# A minibinder against a Fibrisoma response regulator receiver protein

Let's begin with the surface the binder covers. On this response regulator receiver protein from Fibrisoma, helices and neighboring loops form a hydrophobic patch, bordered by aspartates, an arginine, a glutamine and a glutamate. Our binder, 92 residues long, meets it mainly with its third and fourth helices. Every structure and binding outcome here is computed rather than measured.

The target: MKVPFLYIVDDDADYRFLLQRVFSQFLPHYSVQFLDSGQALLQQVAADTVRPNLILLDLNMPRLGGYDTLLQLKHPASGPTFDGPVLSSQHRWQSVPVVMMTNSSVSHELELCYEAGANSFIPKPTNPEQLLQTMRSICQYWLDMNRLPDD

The starting binder: LEEELIEFFEQALAEFEDGGDFEDLEDFRKEFNARFNGLSKEEALEILEDYEEEIKEEIEEEEGDEEYEEEIRLIGLFFLYISYIIIQADKQ

In silico complex, binder last:
């Protein structure tokens, strides 16, 4: 059986550091990889690397934001071009669940993300206890309980 | 300054283990901000990680299976909170 793993995409190095501690100390049985940009995520897709079981995607990132990253991931033929890899319209990662994370949002952003194919949309936790509990909950559902088609 | 920060971590850990919770760490956040604003975030986190490694080695040497698991969990929570405090201090 494949060990379930996830990508976490967030441009904030401090937030990635805190999440790295959460996973290493409390969630060591999940494999996690951190990426610092939407472009880095789309480069992994284009290289056709090992497909994750889950993607946590920060909404508010510079240059290529989380919404545009999600749109490219789920609907690669959509929208204006951007400085990044060209994805096949039927790449293997289109079925990967995406949980959007945001520091704050308006209702319009929430609607756009769900329409683009996000599976969930949550606020980024604001303290360490909430961060741990949120990551535990996300992993328990999406990695332990949720079923994905075979890669 | 590194020795002074390690002593600060030792005092904070002792209070945390003596029944403190995360609300008690607010006083340490204020004291950290006042005393260590001359350290970069990266310097403080490196010192914290070195201290964490030493503490985990000490716990492994003392070994008591049930107490070991709970102590490791509590230590993990402590270091997560201190990491957060150091990061928030840099954003001030």

Each design is compared with the best so far, which we'll call the parent. Edits are always to the binder.

## Helices 3 and 4 along the patch

We start with lysine 41 to arginine in helix 3, plus leucine 77 to isoleucine and tyrosine 84 to glutamate in helix 4. What this does, basically, is cut predicted binding sharply, so we keep the parent. Arg41 retains the salt bridge to the target's Asp14, and Ile77 still meets its Phe26. Tyr84, though, lies against the target's Leu18, Asn127 and Pro128 and hydrogen-bonds to the backbone of Thr126. Glu84 keeps only Leu18 and Pro128. A charge on hydrophobic surface is the likely problem, although the edits aren't separated.

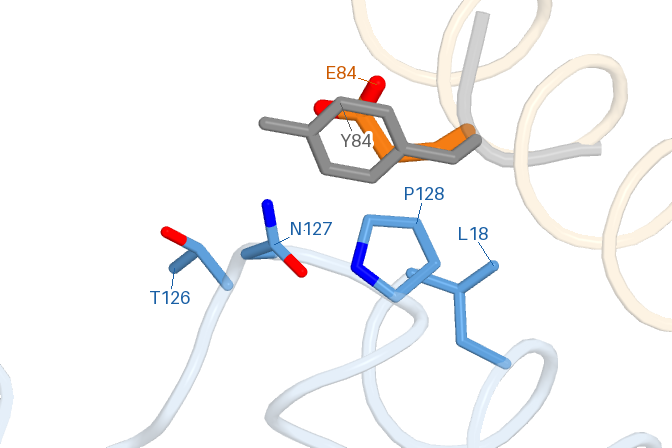
Tyrosine 84 to glutamate beside target Leu18, Thr126, Asn127 and Pro128, with the old side chain gray, the new one orange and target residues blue. Here and below, any dashes link polar atoms that lie close in one sampled model; the text follows the consensus of the predictions, so the two can differ.

Next is glutamate 52 to arginine, in helix 3. With this edit, the binder is predicted to grip the target about the same, and the parent stays. Glu52 forms a salt bridge with the target's Arg21 and a hydrogen bond with Gln25. Arg52 loses both and puts positive charge near positive charge. But the binder's Glu49 now pairs with Arg21, which may compensate.

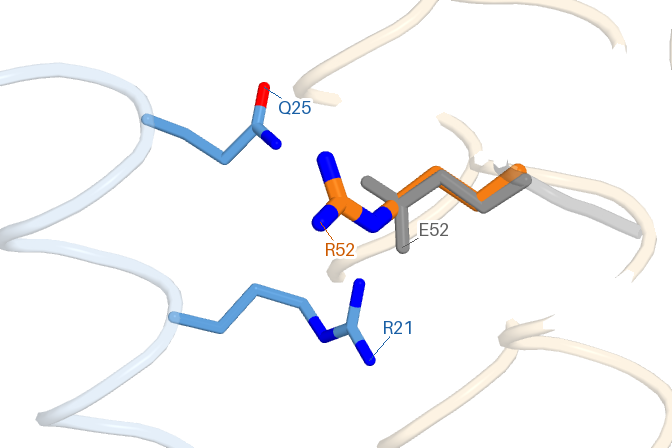
Glutamate 52 to arginine, with target Arg21 and Gln25.

Now take leucine 77 to serine. This variant is expected to be just as able to bind, and we leave it behind. Leucine rests against the target's Phe26, while the small, polar serine hardly reaches it. That contact apparently contributes little.

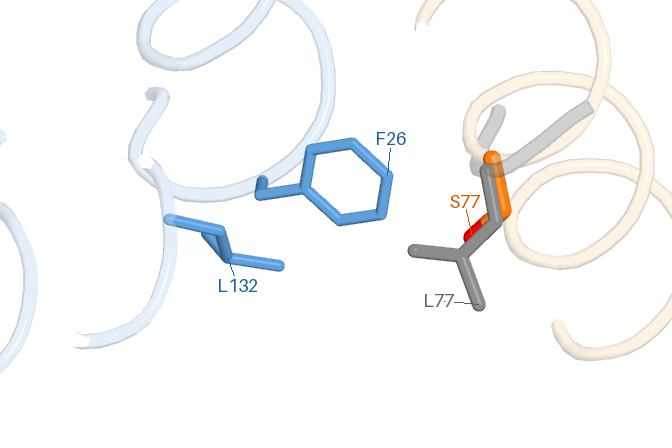
Leucine 77 to serine, with target Phe26 and Leu132.

Then come phenylalanine 22 to leucine in helix 2, with tyrosine 81 to leucine and lysine 91 to phenylalanine in helix 4. What happens to predicted binding is that it stays put, and so does the parent. Position 22 only grazes the target's Glu129 either way, and Leu81 covers Pro128 as tyrosine does. Phe91 gives up the salt bridge to the target's Asp12, suggesting that this pair is dispensable.

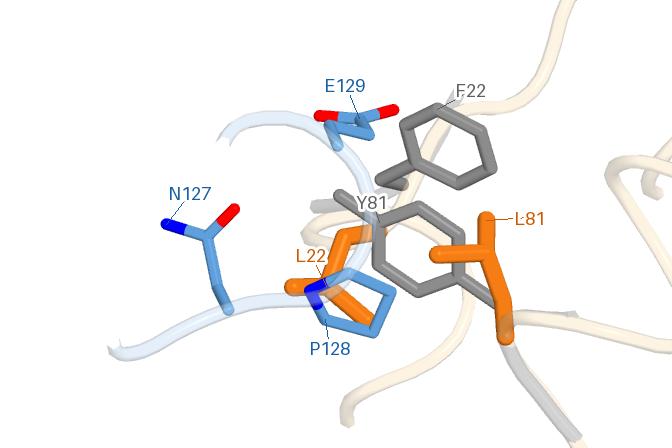
Tyrosine 81 to leucine and phenylalanine 22 to leucine, with target Asn127, Pro128 and Glu129.

## Helix 3 and the polar border

Here we combine lysine 41 to glutamine, glutamate 49 to aspartate and glutamate 52 to leucine. The variant's computed affinity decreases steeply, and we drop it. Neutral Gln41 loses the salt bridge to the target's Asp14. Asp49 leaves the target's Phe17 to pair with Arg21, while Leu52 trades its polar bonds for simple contact with Gln25. Since arginine at 52 is tolerated, suspicion leans toward position 41, without proof.

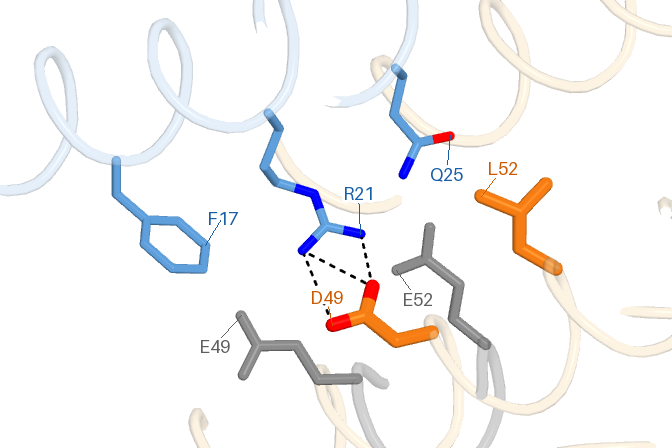
Glutamate 52 to leucine and glutamate 49 to aspartate, with target Phe17, Arg21 and Gln25.

Another combination is lysine 41 to tyrosine, leucine 45 to threonine and tyrosine 81 to phenylalanine. What these do, basically, is greatly reduce predicted binding, so the parent stands. The model can't place this binder reliably, leaving no new contacts to read. We can only note that tyrosine lacks the charge that suits the target's Asp14, and threonine offers its Phe17 less hydrophobic surface than leucine does.

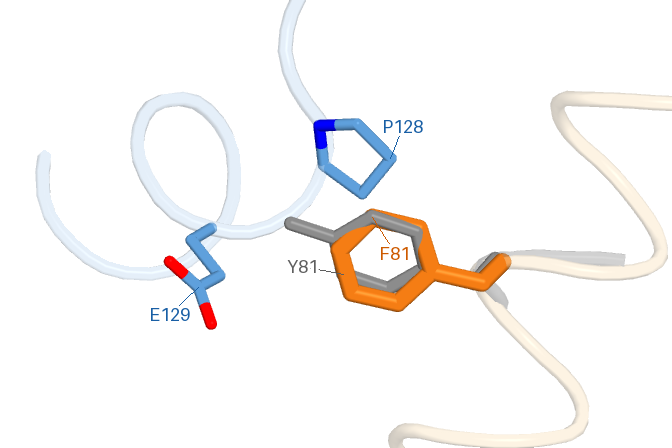
Tyrosine 81 to phenylalanine, with target Pro128 and Glu129.

## Helix 4 and the middle of the patch

Consider leucine 80 to phenylalanine. With this edit, the binder is predicted to grip the target better, and it becomes the parent. Leucine touches the target's Val22 and Pro128. The larger ring keeps both and also reaches Leu18, Phe26 and Leu131, so it probably fills this hydrophobic area more completely.

Other contacts shift too. The binder's Phe22 settles against the target's Pro128 and makes a backbone hydrogen bond to Glu129, while the binder's Asp21 comes near that same glutamate. Hydrogen bonds from the binder's Lys56 and Ser83, to the target's Gln25 and Arg21 respectively, disappear.

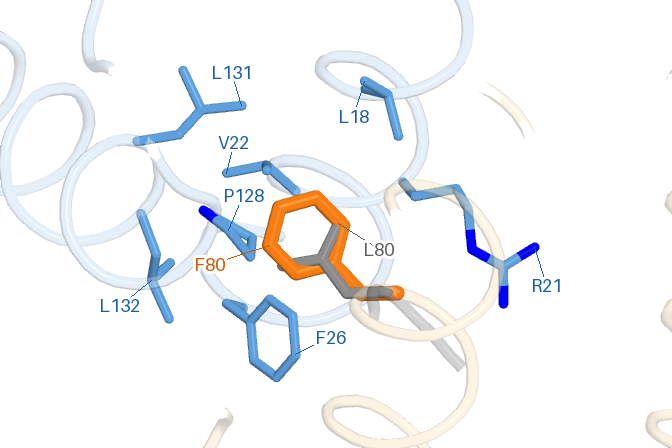
Leucine 80 to phenylalanine, with target Leu18, Arg21, Val22, Phe26, Pro128, Leu131 and Leu132.

To that we add glutamine 11 to alanine, glycine 76 to asparagine and tyrosine 84 to tryptophan. This variant is expected to be better able to bind, and all three edits carry forward. Position 11, in helix 1, has no lasting target contact either way. Asn76 lies against the target's Gln25 and Phe26, which glycine scarcely reaches. Trp84 gives up the backbone hydrogen bond but spreads across the target's Leu18, Thr126, Asn127, Pro128 and Leu131. Broader coverage plausibly helps, though we can't divide the credit.

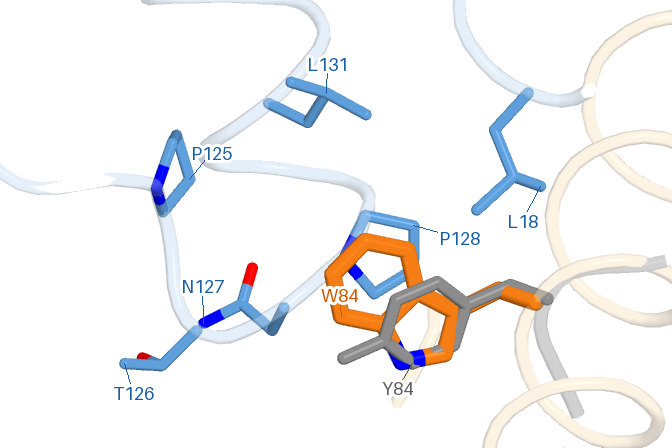
Tyrosine 84 to tryptophan, with target Leu18, Pro125, Thr126, Asn127, Pro128 and Leu131.

## The edges near target Glu129, Asp14 and Gln25

We turn to phenylalanine 22 to tyrosine. What happens to predicted binding is that it holds steady, so we keep phenylalanine. Both rings sit against the target's Pro128 and Glu129, and the backbone hydrogen bond persists. The added hydroxyl finds no new target partner.

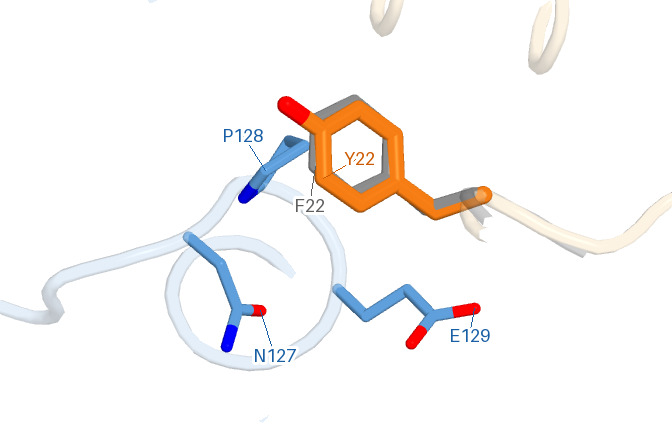
Phenylalanine 22 to tyrosine, with target Asn127, Pro128 and Glu129.

Next come aspartate 21 to glutamate in a loop, glutamate 23 to aspartate in helix 2, and lysine 41 to methionine. The variant's modelled affinity falls a long way, and none is kept. Glu21 no longer sits near the target's Glu129, and position 23 stays out of contact. Methionine resembles lysine in shape but has no charge, and it loses the target's Asp14 altogether. The binder's Phe22 also loses its target contacts, so the damage could have several sources.

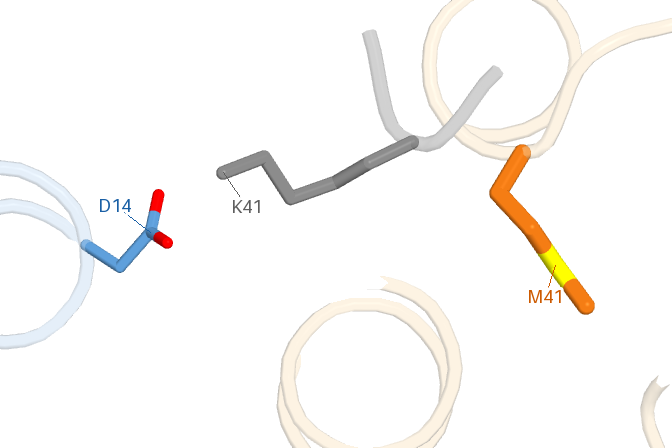
Lysine 41 to methionine, with target Asp14.

What about lysine 56 to serine, in helix 3? What it does, basically, is leave predicted binding as it is, and the parent remains. In this parent, lysine only brushes the target's Gln25, so there seems little to lose when serine falls short of it.

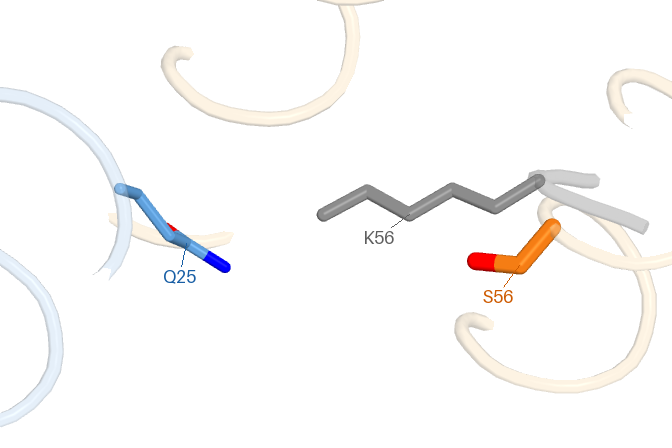
Lysine 56 to serine, with target Gln25.

## Along the face of helix 4

Now we try asparagine 76 to valine, phenylalanine 79 to glutamate and tryptophan 84 to methionine. With these edits, the binder is predicted to grip the target far worse, and we discard them. No trustworthy bound arrangement emerges, so we reason from the parent. There, Asn76 meets the target's Gln25 and Phe26, Phe79 skims Arg21, and Trp84 spans Leu18 and the loop leading to Pro128. Losing that broad ring is a plausible cause, but either other edit could contribute.

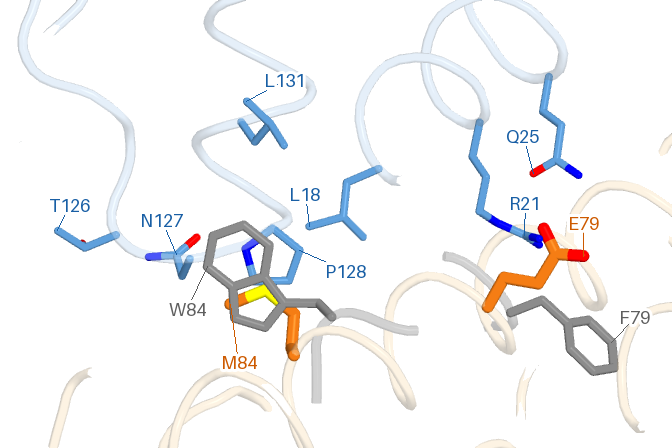
Tryptophan 84 to methionine and phenylalanine 79 to glutamate, laid onto the parent's pose, with target Leu18, Arg21, Gln25, Thr126, Asn127, Pro128 and Leu131.

Then we have glutamate 31 to leucine in helix 2, phenylalanine 79 to valine and tyrosine 81 to histidine. This variant is expected to be less able to bind, so the parent stays. Position 31 remains off the target, and position 79 remains marginal beside its Arg21. Tyr81 touches the target's Pro128 and Glu129, whereas His81 keeps only Pro128. The binder's Phe22 loses its Pro128 contact and backbone hydrogen bond too. This edge may be loosening, though no edit is isolated.

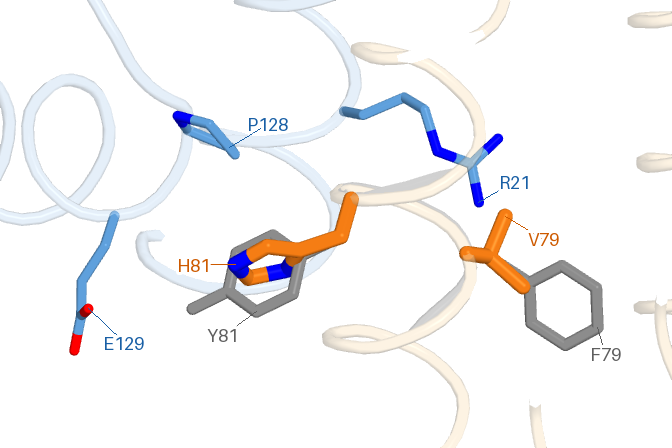
Tyrosine 81 to histidine and phenylalanine 79 to valine, with target Arg21, Pro128 and Glu129.

## Around the rim

Take aspartate 21 to glutamate by itself. What happens to predicted binding is that it stays level, and we keep aspartate. Either acid leaves a negative charge near the target's Glu129. So this edit alone doesn't account for the drop in the design containing Met41.

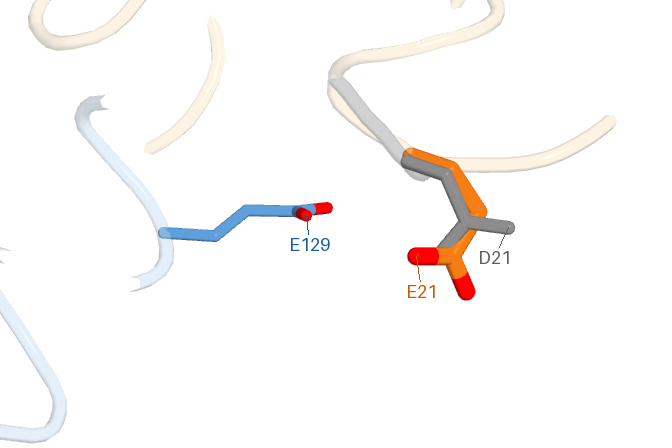
Aspartate 21 to glutamate, with target Glu129.

Nearby is glutamate 23 to alanine. The variant's computed affinity is maintained, and the parent is unchanged. Neither side chain holds a contact with the target. That tolerance points further toward Met41 as the earlier problem, although aspartate at 23 is never tried alone.

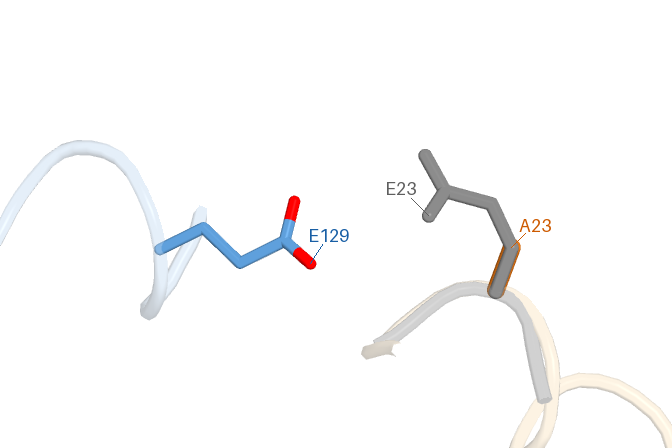
Glutamate 23 to alanine, with target Glu129.

We also have lysine 56 to isoleucine. What this does, basically, is leave predicted binding where it is, so lysine stays. Like serine, isoleucine loses the faint contact with the target's Gln25. Charged, polar and hydrophobic side chains all seem acceptable here.

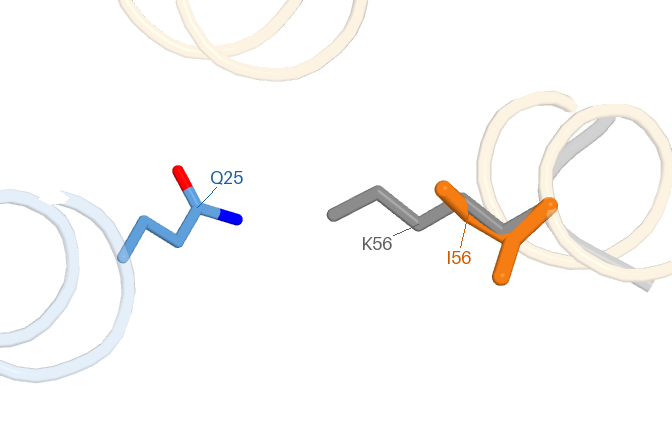
Lysine 56 to isoleucine, with target Gln25.

## What this target wants

The best design carries glutamine 11 to alanine, glycine 76 to asparagine, leucine 80 to phenylalanine and tyrosine 84 to tryptophan. It is predicted to bind far better than the start, with a confidently modelled interface.

Its sequence: LEEELIEFFEAALAEFEDGGDFEDLEDFRKEFNARFNGLSKEEALEILEDYEEEIKEEIEEEEGDEEYEEEIRLINLFFFYISWIIIQADKQ

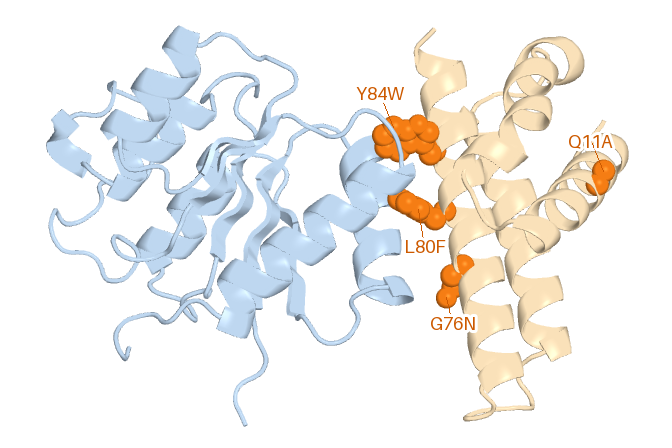
The whole final complex, with the target pale blue, the binder pale orange and side chains that differ from the start as orange spheres.

The predictions favor large aromatic side chains on helix 4, covering the target's Leu18, Val22, Phe26, Pro128 and Leu131. Phenylalanine at binder position 80 has the cleanest evidence. Tryptophan at 84 and asparagine at 76 are supported as part of a group, while designs with glutamate or methionine at 84 fare much worse.

At the edges, they favor keeping the binder's Lys41 opposite the target's Asp14. Every design replacing it is predicted to bind much worse, though always alongside other edits, and including one where arginine preserves the salt bridge. They also lean toward keeping the binder's Tyr81 and an aromatic ring at 22 against the target's Pro128 and Glu129. Binder positions 23, 52, 56, 77 and 91 tolerate the substitutions described in the designs that hold level. What the predictions caution against is shrinking or charging the aromatic center, or giving up the positive charge facing Asp14.